Antibody variants against the bacterial UPF0235 protein AUJ70_05155

The target was UPF0235 protein AUJ70_05155: MRIEIKVITKAKKEDVRKVSENSYRIKVAMPPEKGRANKRVVELLSEKFGVKKQNIRIISGETSSRKILEIGAWMI

The starting antibody Fv, numbered sequentially along each chain, was: VH: QVQLVQSGAEVKKPGSSVKVSCKASGGTLINYDVSWVRQAPGQGLEYLGEVDVPSGKTNYNKKFKGRVTITADKSTSTAYMELSSLRSEDTAVYYCARNPNVPGSDNGFYDYWGQGTMVTVSS VL: DVVMTQSPLSLPVTLGQPASISCRSSQSLLANYGNNMLNWFQQRPGQSPRRLIYKASNRASGVPDRFSGSGSGTDFTLKISRVEAEDVGVYYCMQSLQLTDTFGQGTKLEIK

Co-folded model of the target and the binder:
């Protein structure tokens, strides 16, 4: 399943919020540098969806605040 | 060639705790999770939990949540599993195994196992 | 949790004959990328488990080609084309798609 996300870095409180059917806003405490935010985004999504981080891929927007991810498990 | 070397057999009394170690030899665990699995005598395999070695992030089987603590020391490439409030039903061989920890790395789950650590819980 | 069900649980086989072990999951193991996150392990008497098959059909390094895996979704099969004496042991399937890894009950392969 593919989702679109908007990432807000350096947030005081981490959060995963559904904005629409397949769209999420994700707040991470980590700065954007050296993939730190991306690693934390994948960890948060793994926890929220109950899917292994090894089964989550960033398809588009690796260096952008707007990303498309593929989640390898079916979300109910 | 990588080997996972576990600490030796333990005999414990009910109510006590045990801590089993799992150390990589011939390589490191910096790019791996370590999973813990147990096998009671004559029984099948049961997942306890795992730790991402570099980050320390864990996942636990809910059946053992509150009794299992899994940690790692990335500088020594060693993972640890501690089981508390031991009961006779916790008598088992405890195994560690590794998984790649990179997003999308889905081809390496449990590719190497430790030799196992027998934990016997008896009064 | 994903329930993994193996059959048979006991498998007596004549040397040189084929063997087949079934594994069924309570949920699909087909990841959206087309990978089936199903693994097979062999545990010889007195030894640690060893991985035989990953992603349903890929043989792990050093595993003889008489071992093959097949299946998709919820139904999977491990086959041994010609059983050898060294194949005695217990075989486990395991799913690696959902967070809590779960194993089948095991299939004990014996020479009759």
């Amino acid at each position: 399943m593919r989702i679109e996300i908007k990432v807000i870095t350096k947030a005081k409180k981490e959060d995963v919020r559904k904005v629409s059917e397949n769209s999420y806003r994700i707040k991470v405490a980590m700065p954007p540098e050296k993939g730190r935010a991306n690693k934390r985004v994948v960890e948060l999504l793994s926890e929220k969806f109950g899917v292994k981080k090894q089964n989550i891929r960033i398809i588009s927007g690796e260096t952008s605040s707007r990303k498309i991810l593929e989640i390898g498990a079916w979300m109910i | 060639q990588v080997q996972l070397v576990q600490s030796g057999a333990e005999v414990k009394k009910p109510g006590s705790s045990v801590k089993v170690s799992c150390k990589a030899s011939g390589g490191t665990l910096i790019n791996y999770d370590v999973s813990w699995v147990r096998q009671a005598p004559g029984q099948g395999l049961e997942y306890l939990g795992e730790v991402d070695v570099p980050s320390g992030k864990t996942n636990y089987n809910k059946k053992f949540k509150g009794r299992v603590t899994i940690t790692a020391d990335k500088s020594t490439s060693t993972a640890y599993m501690e089981l508390s409030s031991l009961r006779s039903e916790d008598t088992a061989v405890y195994y560690c195994a590794r998984n790649p920890n990179v997003p999308g790395s889905d081809n390496g789950f449990y590719d190497y196992w430790g030799q196992g650590t027998m934990v016997t819980v008896s009064s | 949790d994903v329930v993994m069900t193996q059959s048979p649980l006991s498998l007596p086989v004549t040397l040189g004959q084929p063997a087949s072990i079934s594994c069924r999951s309570s949920q699909s193991l087909l990841a959206n990328y087309g990978n089936n996150m199903l693994n097979w392990f062999q545990q010889r008497p007195g030894q640690s488990p060893r991985r035989l098959i990953y992603k349903a059909s890929n043989r792990a390094s050093g595993v003889p080609d008489r071992f093959s895996g097949s299946g998709s979704g919820t139904d999977f099969t491990l086959k041994i084309s010609r059983v050898e004496a060294e194949d005695v042991g217990v075989y486990y399937c395991m799913q690696s798609l959902q967070l809590t890894d779960t194993f089948g009950q095991g299939t004990k392969l014996e020479i009759k």

All structures and changes in binding described here were computed by a model, not measured.

The first trial put aspartate in place of heavy-chain Pro54, in CDR-H2 of a starting design that could not be reliably placed on the target. The variant was a better predicted binder and became the current lead. Asp54 formed a salt bridge with target Lys39, which probably helped anchor the loop against that helix.

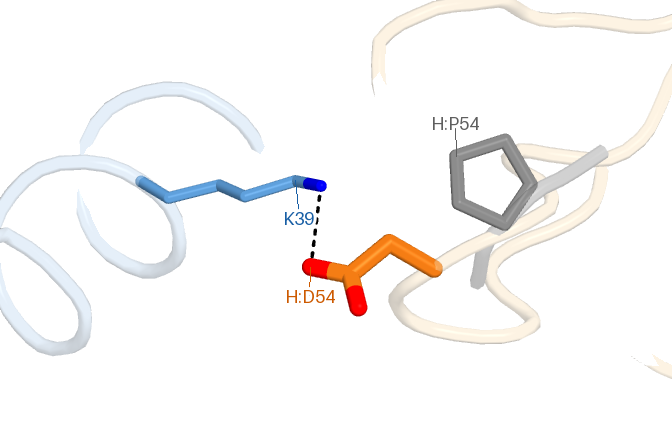
Aspartate (orange) in place of heavy-chain Pro54 (gray), with target Lys39 (blue). The close-ups each come from a single predicted structure, whose polar contacts are dashed; the description keeps to bonds found in a majority of the models.

Next came aspartate in place of heavy-chain Ser55, which hydrogen-bonded to target Glu43, and alanine in place of heavy-chain Pro100, whose backbone bonded to target Gln54. The pair ranked lower. Ala100 kept its backbone bond, but Asp55 brought a like charge near Glu43, and heavy-chain Asn101 lost contact with target Lys53. Repulsion was a plausible cause, though neither substitution was tested alone.

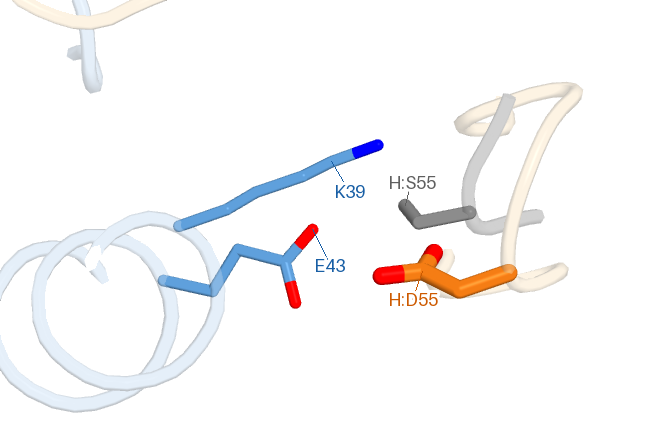
Aspartate in place of heavy-chain Ser55, with target Lys39 and Glu43.

The third trial put tyrosine in place of heavy-chain Phe109, a CDR-H3 residue lying against target Lys52 and Gln54. This was computed to be unfavorable. No dependable complex emerged, leaving the effect of the added hydroxyl unexplained.

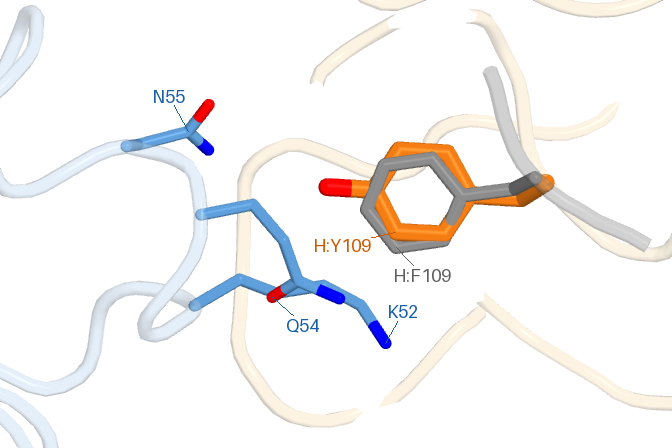
Tyrosine in place of heavy-chain Phe109, with target Lys52, Gln54 and Asn55.

In CDR-L3, serine in place of light-chain Leu97 was combined with glutamine in place of light-chain Asp101. Leu97 had rested against target Asn55 and Ala73 and made backbone hydrogen bonds to target Lys52 and Asn55, while Asp101 had formed a salt bridge with Lys52. The result was a far poorer predicted binder, with no clear binding mode. Removing nonpolar bulk and a charge pair together may have unseated the loop.

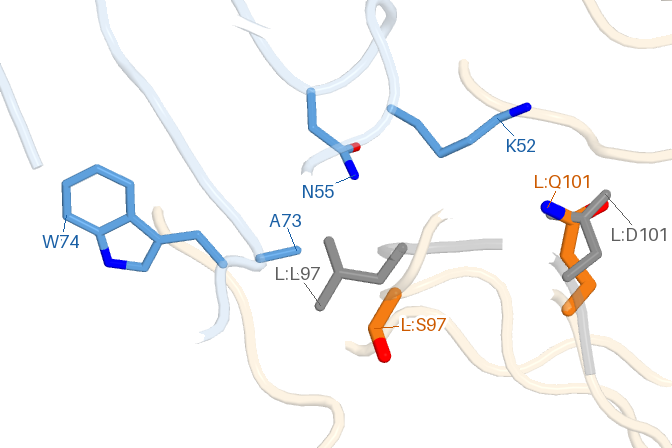
Serine and glutamine in place of light-chain Leu97 and Asp101, with target Lys52, Asn55 and Ala73.

The fifth trial used tyrosine in place of heavy-chain Asn99, which grazed target Gln54, and histidine in place of light-chain Leu99, which covered target Gly50 and Val51. It ranked far lower, and the antibody's placement became uncertain. The rings may have crowded the target loop, but their effects could not be separated.

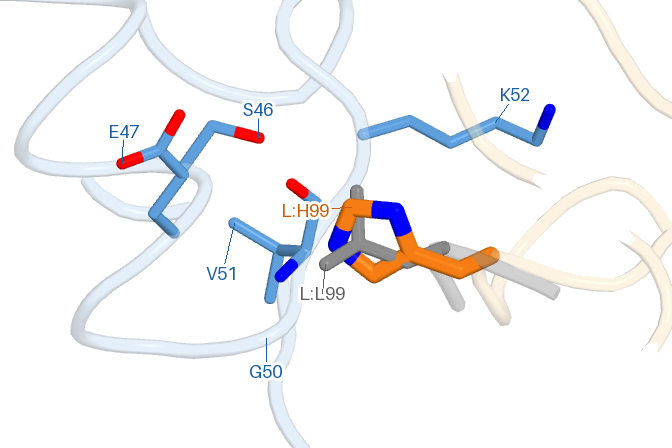
Histidine in place of light-chain Leu99, with target Gly50, Val51 and Lys52.

Serine was then tried in place of heavy-chain Asn101, which leaned on target Lys53 from CDR-H3. The substitution was computed to be favorable and joined the current lead. Ser101 only brushed target Lys53 and Gln54, so contacts did not explain the gain. Perhaps the smaller side chain let the loop settle more easily.

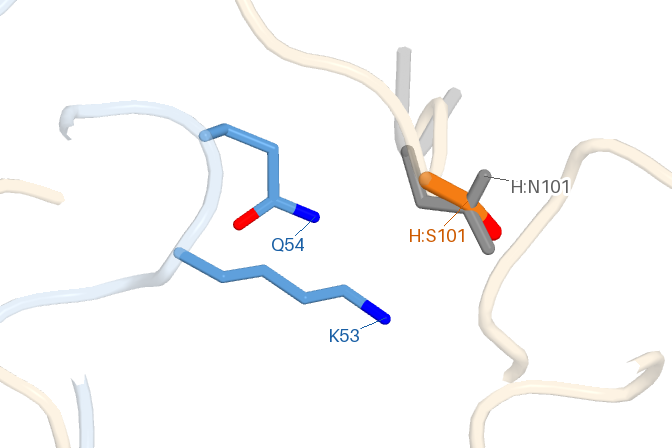
Serine in place of heavy-chain Asn101, with target Lys53 and Gln54.

The seventh trial put leucine in place of heavy-chain Phe109, the ring against target Lys52 and Gln54. This gave a poorer predicted binder. Leucine reached only Gln54, and light-chain Asn32 lost its hydrogen bond to target Glu70. New hydrogen bonds, from heavy-chain Gly104 to target Ile56 and from light-chain Tyr33 to target Asn55, apparently did not compensate. The phenyl ring seemed the better fit.

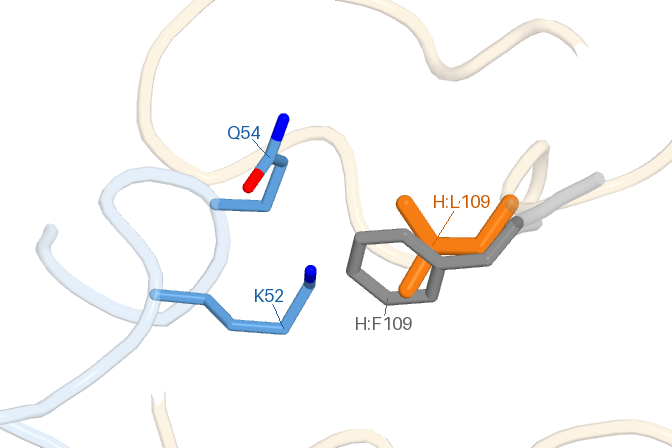
Leucine in place of heavy-chain Phe109, with target Lys52 and Gln54.

Lysine in place of heavy-chain Val102 came next, with isoleucine in place of light-chain Leu99. Val102 had skimmed target Gln54, while Leu99 had covered target Gly50 and Val51 and shared a backbone hydrogen bond with Gly50. The variant ranked higher, and both substitutions were kept. Lys102 remained peripheral, Ile99 retained only the Gly50 contacts, and light-chain Asn32 lost its bond to target Glu70. None of this accounted for the improvement.

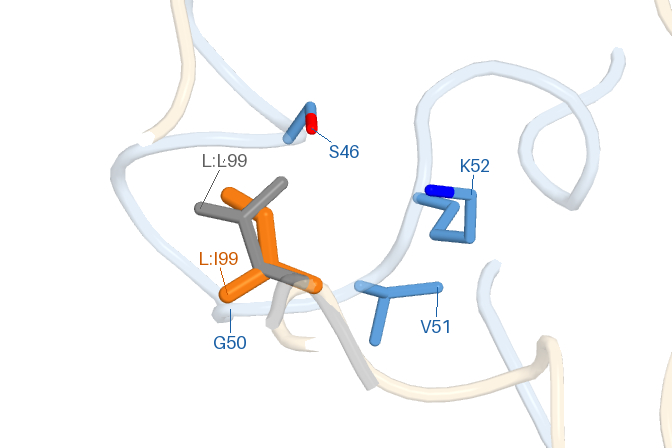
Isoleucine in place of light-chain Leu99, with target Gly50, Val51 and Lys52.

The ninth trial tested glutamine in place of heavy-chain Asp33, a CDR-H1 residue with a salt bridge to target Lys53 and a hydrogen bond to target Gln54. It ranked below the current lead. Glutamine kept the hydrogen bond and still touched Lys53, but the charge pair was gone, and light-chain Lys55 now sat near target Arg57. That meeting of positive charges may have contributed.

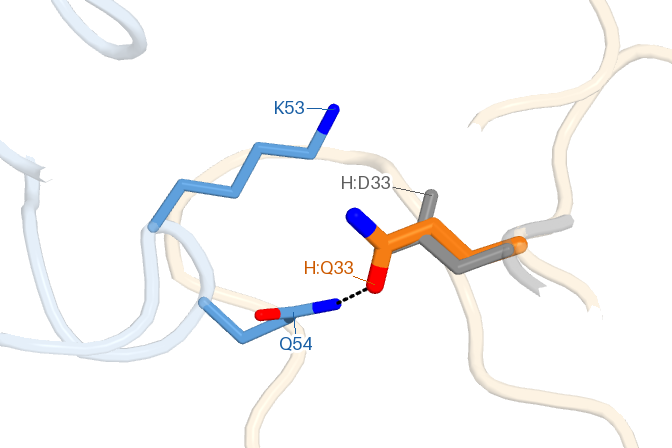
Glutamine in place of heavy-chain Asp33, with target Lys53 and Gln54.

Proline in place of heavy-chain Val53, which had no consistent target contact, was paired with tyrosine in place of heavy-chain Phe109, beside target Lys52 and Gln54. The combination was computed to be unfavorable. Pro53 made no lasting contact either, and this time Tyr109 kept both neighbors. The contacts offered no explanation, although tyrosine alone had already ranked lower.

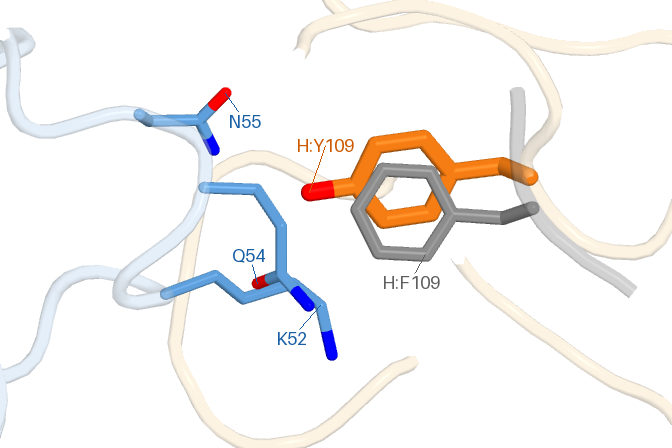
Tyrosine in place of heavy-chain Phe109, with target Lys52, Gln54 and Asn55.

The eleventh trial put aspartate in place of light-chain Asn32, which lay against target Glu70 from CDR-L1. Predicted binding was about the same, and the current lead stood. Asp32 formed a salt bridge with target Arg57 instead, apparently an even exchange.

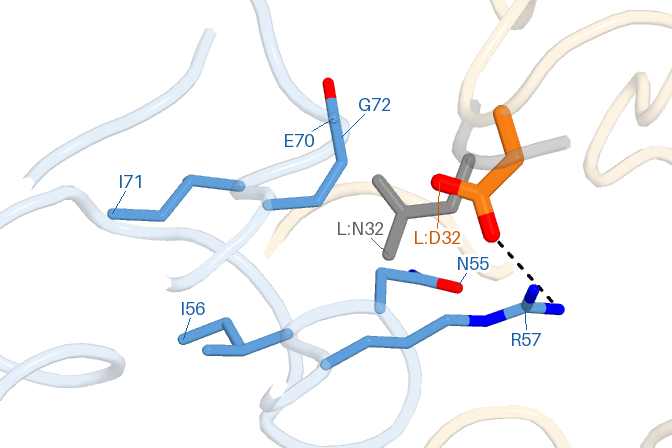
Aspartate in place of light-chain Asn32, with target Arg57 and Glu70.

Tryptophan in place of heavy-chain Pro103 was then combined with arginine in place of light-chain Gln98. Both old residues made only glancing contacts, Pro103 with target Lys53, Gln54 and Ile56, and Gln98 with target Gly50 through Lys52. This was a better predicted binder and became the current lead. Trp103 lay across target Asn55 and Arg57, while Arg98 hydrogen-bonded to the backbone of target Phe49 and Trp74. Neighboring light-chain residues gained contacts with target Val51 and Gly72 and gave up others with Glu70 and Arg57. Either larger side chain may have helped by bridging a gap.

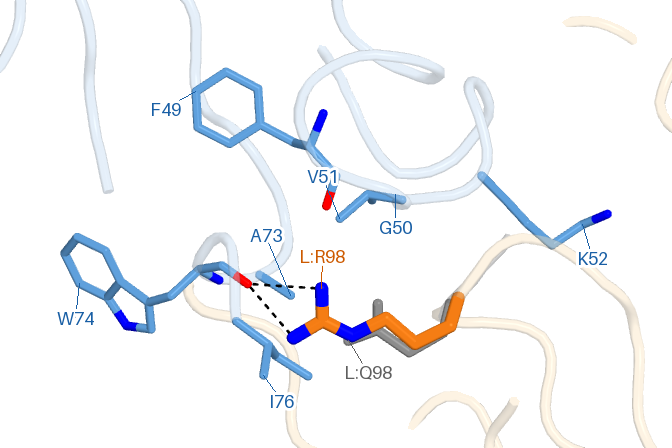
Arginine in place of light-chain Gln98, with target Phe49 and Trp74.

The thirteenth trial put threonine in place of heavy-chain Asp33, the partner of target Lys53 and Gln54. The ranking hardly moved, and aspartate stayed. Threonine scarcely reached either residue, suggesting that the salt bridge was dispensable and that lost charge alone did not explain the glutamine result.

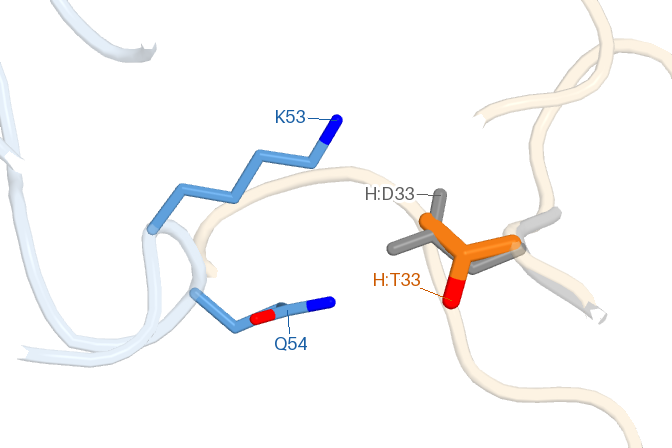
Threonine in place of heavy-chain Asp33, with target Lys53 and Gln54.

Alanine in place of heavy-chain Asp33 and aspartate in place of heavy-chain Phe109 followed, altering residues that together engaged target Lys52, Lys53 and Gln54. This was computed to be strongly unfavorable, and the model found no convincing complex. Given the earlier single substitutions, losing the ring probably contributed, though alanine may have too.

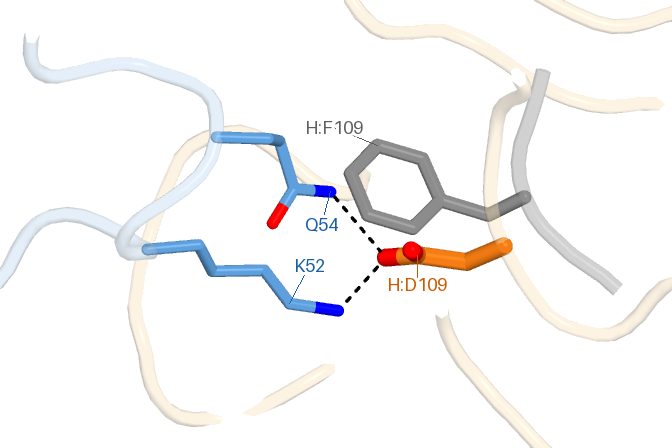
Aspartate in place of heavy-chain Phe109, with target Lys52 and Gln54.

The fifteenth trial used phenylalanine in place of heavy-chain Lys102, at the fringe of target Gln54, and arginine in place of light-chain Ile99, which lay along target Gly50 through Lys52. It ranked lower. Phe102 reached target Lys39, Val42, Glu43 and Lys53, while Arg99 kept the backbone bond to Gly50 and touched target Glu47. Heavy-chain Lys57, however, lost its salt bridge with Glu47 and approached the like-charged target Arg40. Poorer charge matching may have outweighed the added contacts.

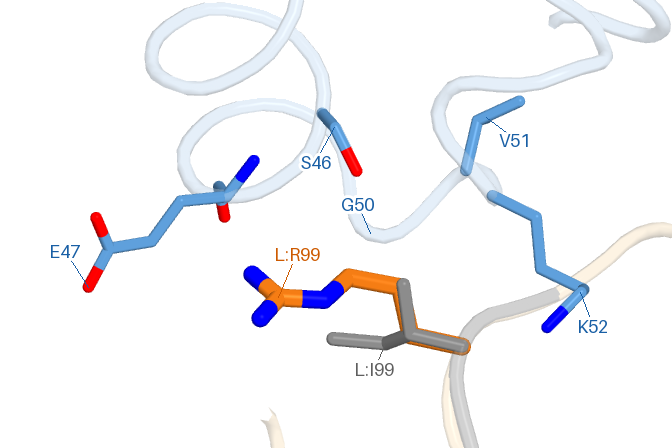
Arginine in place of light-chain Ile99, with target Glu47, Gly50 and Val51.

Glutamine was next tried in place of light-chain Met37, a CDR-L1 residue resting on target Asn55. The substitution was computed to be roughly neutral and was not kept. Gln37 added a hydrogen bond to Asn55, while heavy-chain Trp103 traded target Arg57 for Val42 and Ile58. The new bond may only have repaid the cost of taking an amide out of water.

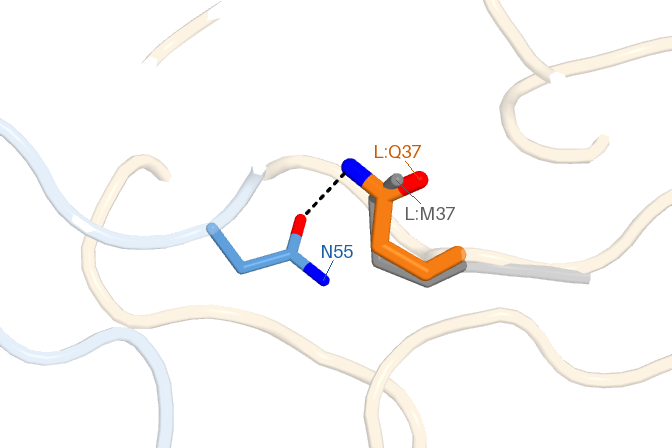
Glutamine in place of light-chain Met37, with target Asn55.

The seventeenth trial put lysine in place of heavy-chain Asp33, which paired with target Lys53, and threonine in place of light-chain Leu97, which engaged target Lys52, Asn55 and Ala73. The variant was a much poorer predicted binder and could not be placed reliably. A positive charge facing Lys53, a shorter polar side chain at position 97, or both could have been responsible.

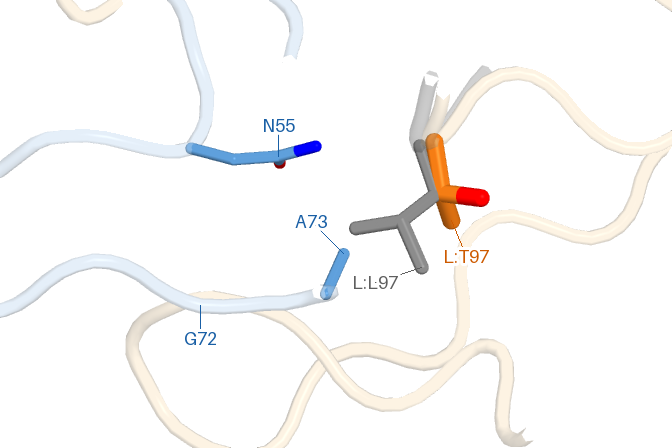
Threonine in place of light-chain Leu97, with target Asn55, Gly72 and Ala73.

Asparagine was then tested in place of light-chain Ile99, alongside target Gly50 through Lys52. It ranked about level with the current lead, which was retained. Asn99 kept the backbone bond to Gly50 and added hydrogen bonds to the backbone of target Ser46 and Lys52. Heavy-chain Trp103 shifted from target Arg57 toward the helix, and heavy-chain Lys57 lost its salt bridge with target Glu47, so gains and losses may have canceled.

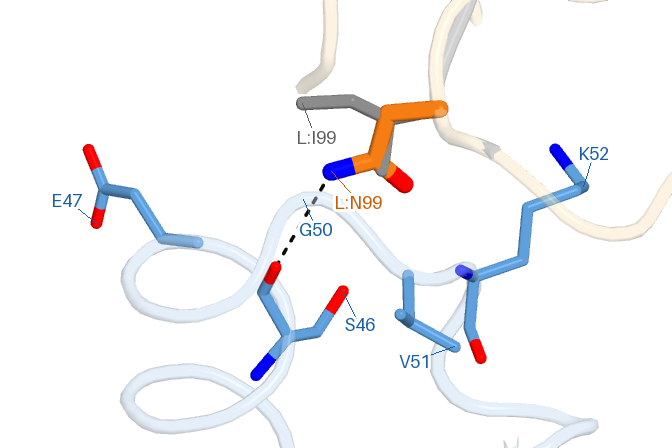
Asparagine in place of light-chain Ile99, with target Ser46, Gly50 and Lys52.

The best design overall carried heavy-chain Asp54, Ser101, Lys102 and Trp103 with light-chain Arg98 and Ile99. It was a far better predicted binder than the start, with a confidently modeled interface.

Its sequence was: VH: QVQLVQSGAEVKKPGSSVKVSCKASGGTLINYDVSWVRQAPGQGLEYLGEVDVDSGKTNYNKKFKGRVTITADKSTSTAYMELSSLRSEDTAVYYCARNPSKWGSDNGFYDYWGQGTMVTVSS VL: DVVMTQSPLSLPVTLGQPASISCRSSQSLLANYGNNMLNWFQQRPGQSPRRLIYKASNRASGVPDRFSGSGSGTDFTLKISRVEAEDVGVYYCMQSLRITDTFGQGTKLEIK

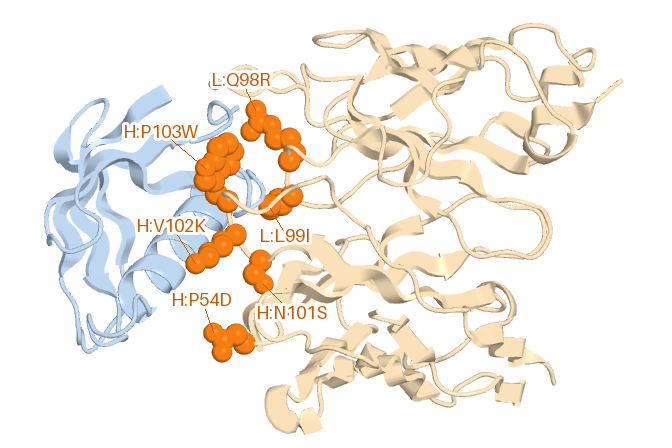
The whole final complex, with the target pale blue, the antibody pale orange and side chains that differ from the start as orange spheres.

The predictions favored a binder that surrounded the target loop from Gly50 to Asn55 and met nearby lysines with acidic side chains. Heavy-chain Glu50 and light-chain Asp101 paired with target Lys52, heavy-chain Asp52 with target Lys39 and Lys53, and heavy-chain Asp54 with Lys39. Heavy-chain Asp33 also paired with Lys53, though threonine served about as well. Target Glu43 and Glu47 suited neutral or positive partners, here heavy-chain Ser55 and Lys57.

For shape, the model favored phenylalanine at heavy-chain 109, a small serine at heavy-chain 101 and, tested only together, heavy-chain Trp103 and light-chain Arg98. Light-chain Leu97 and Ile99 held the target loop through backbone bonds and close packing, with asparagine tolerated at 99, while light-chain Asn32 and Tyr33 covered the region around target Gly72.

The predictions argued against tyrosine or leucine at heavy-chain 109 and glutamine at heavy-chain 33. Paired substitutions also cautioned, less directly, against like charges facing target Glu43 or Lys53 and small polar residues at light-chain 97. Extra contacts alone did not reliably improve predicted binding.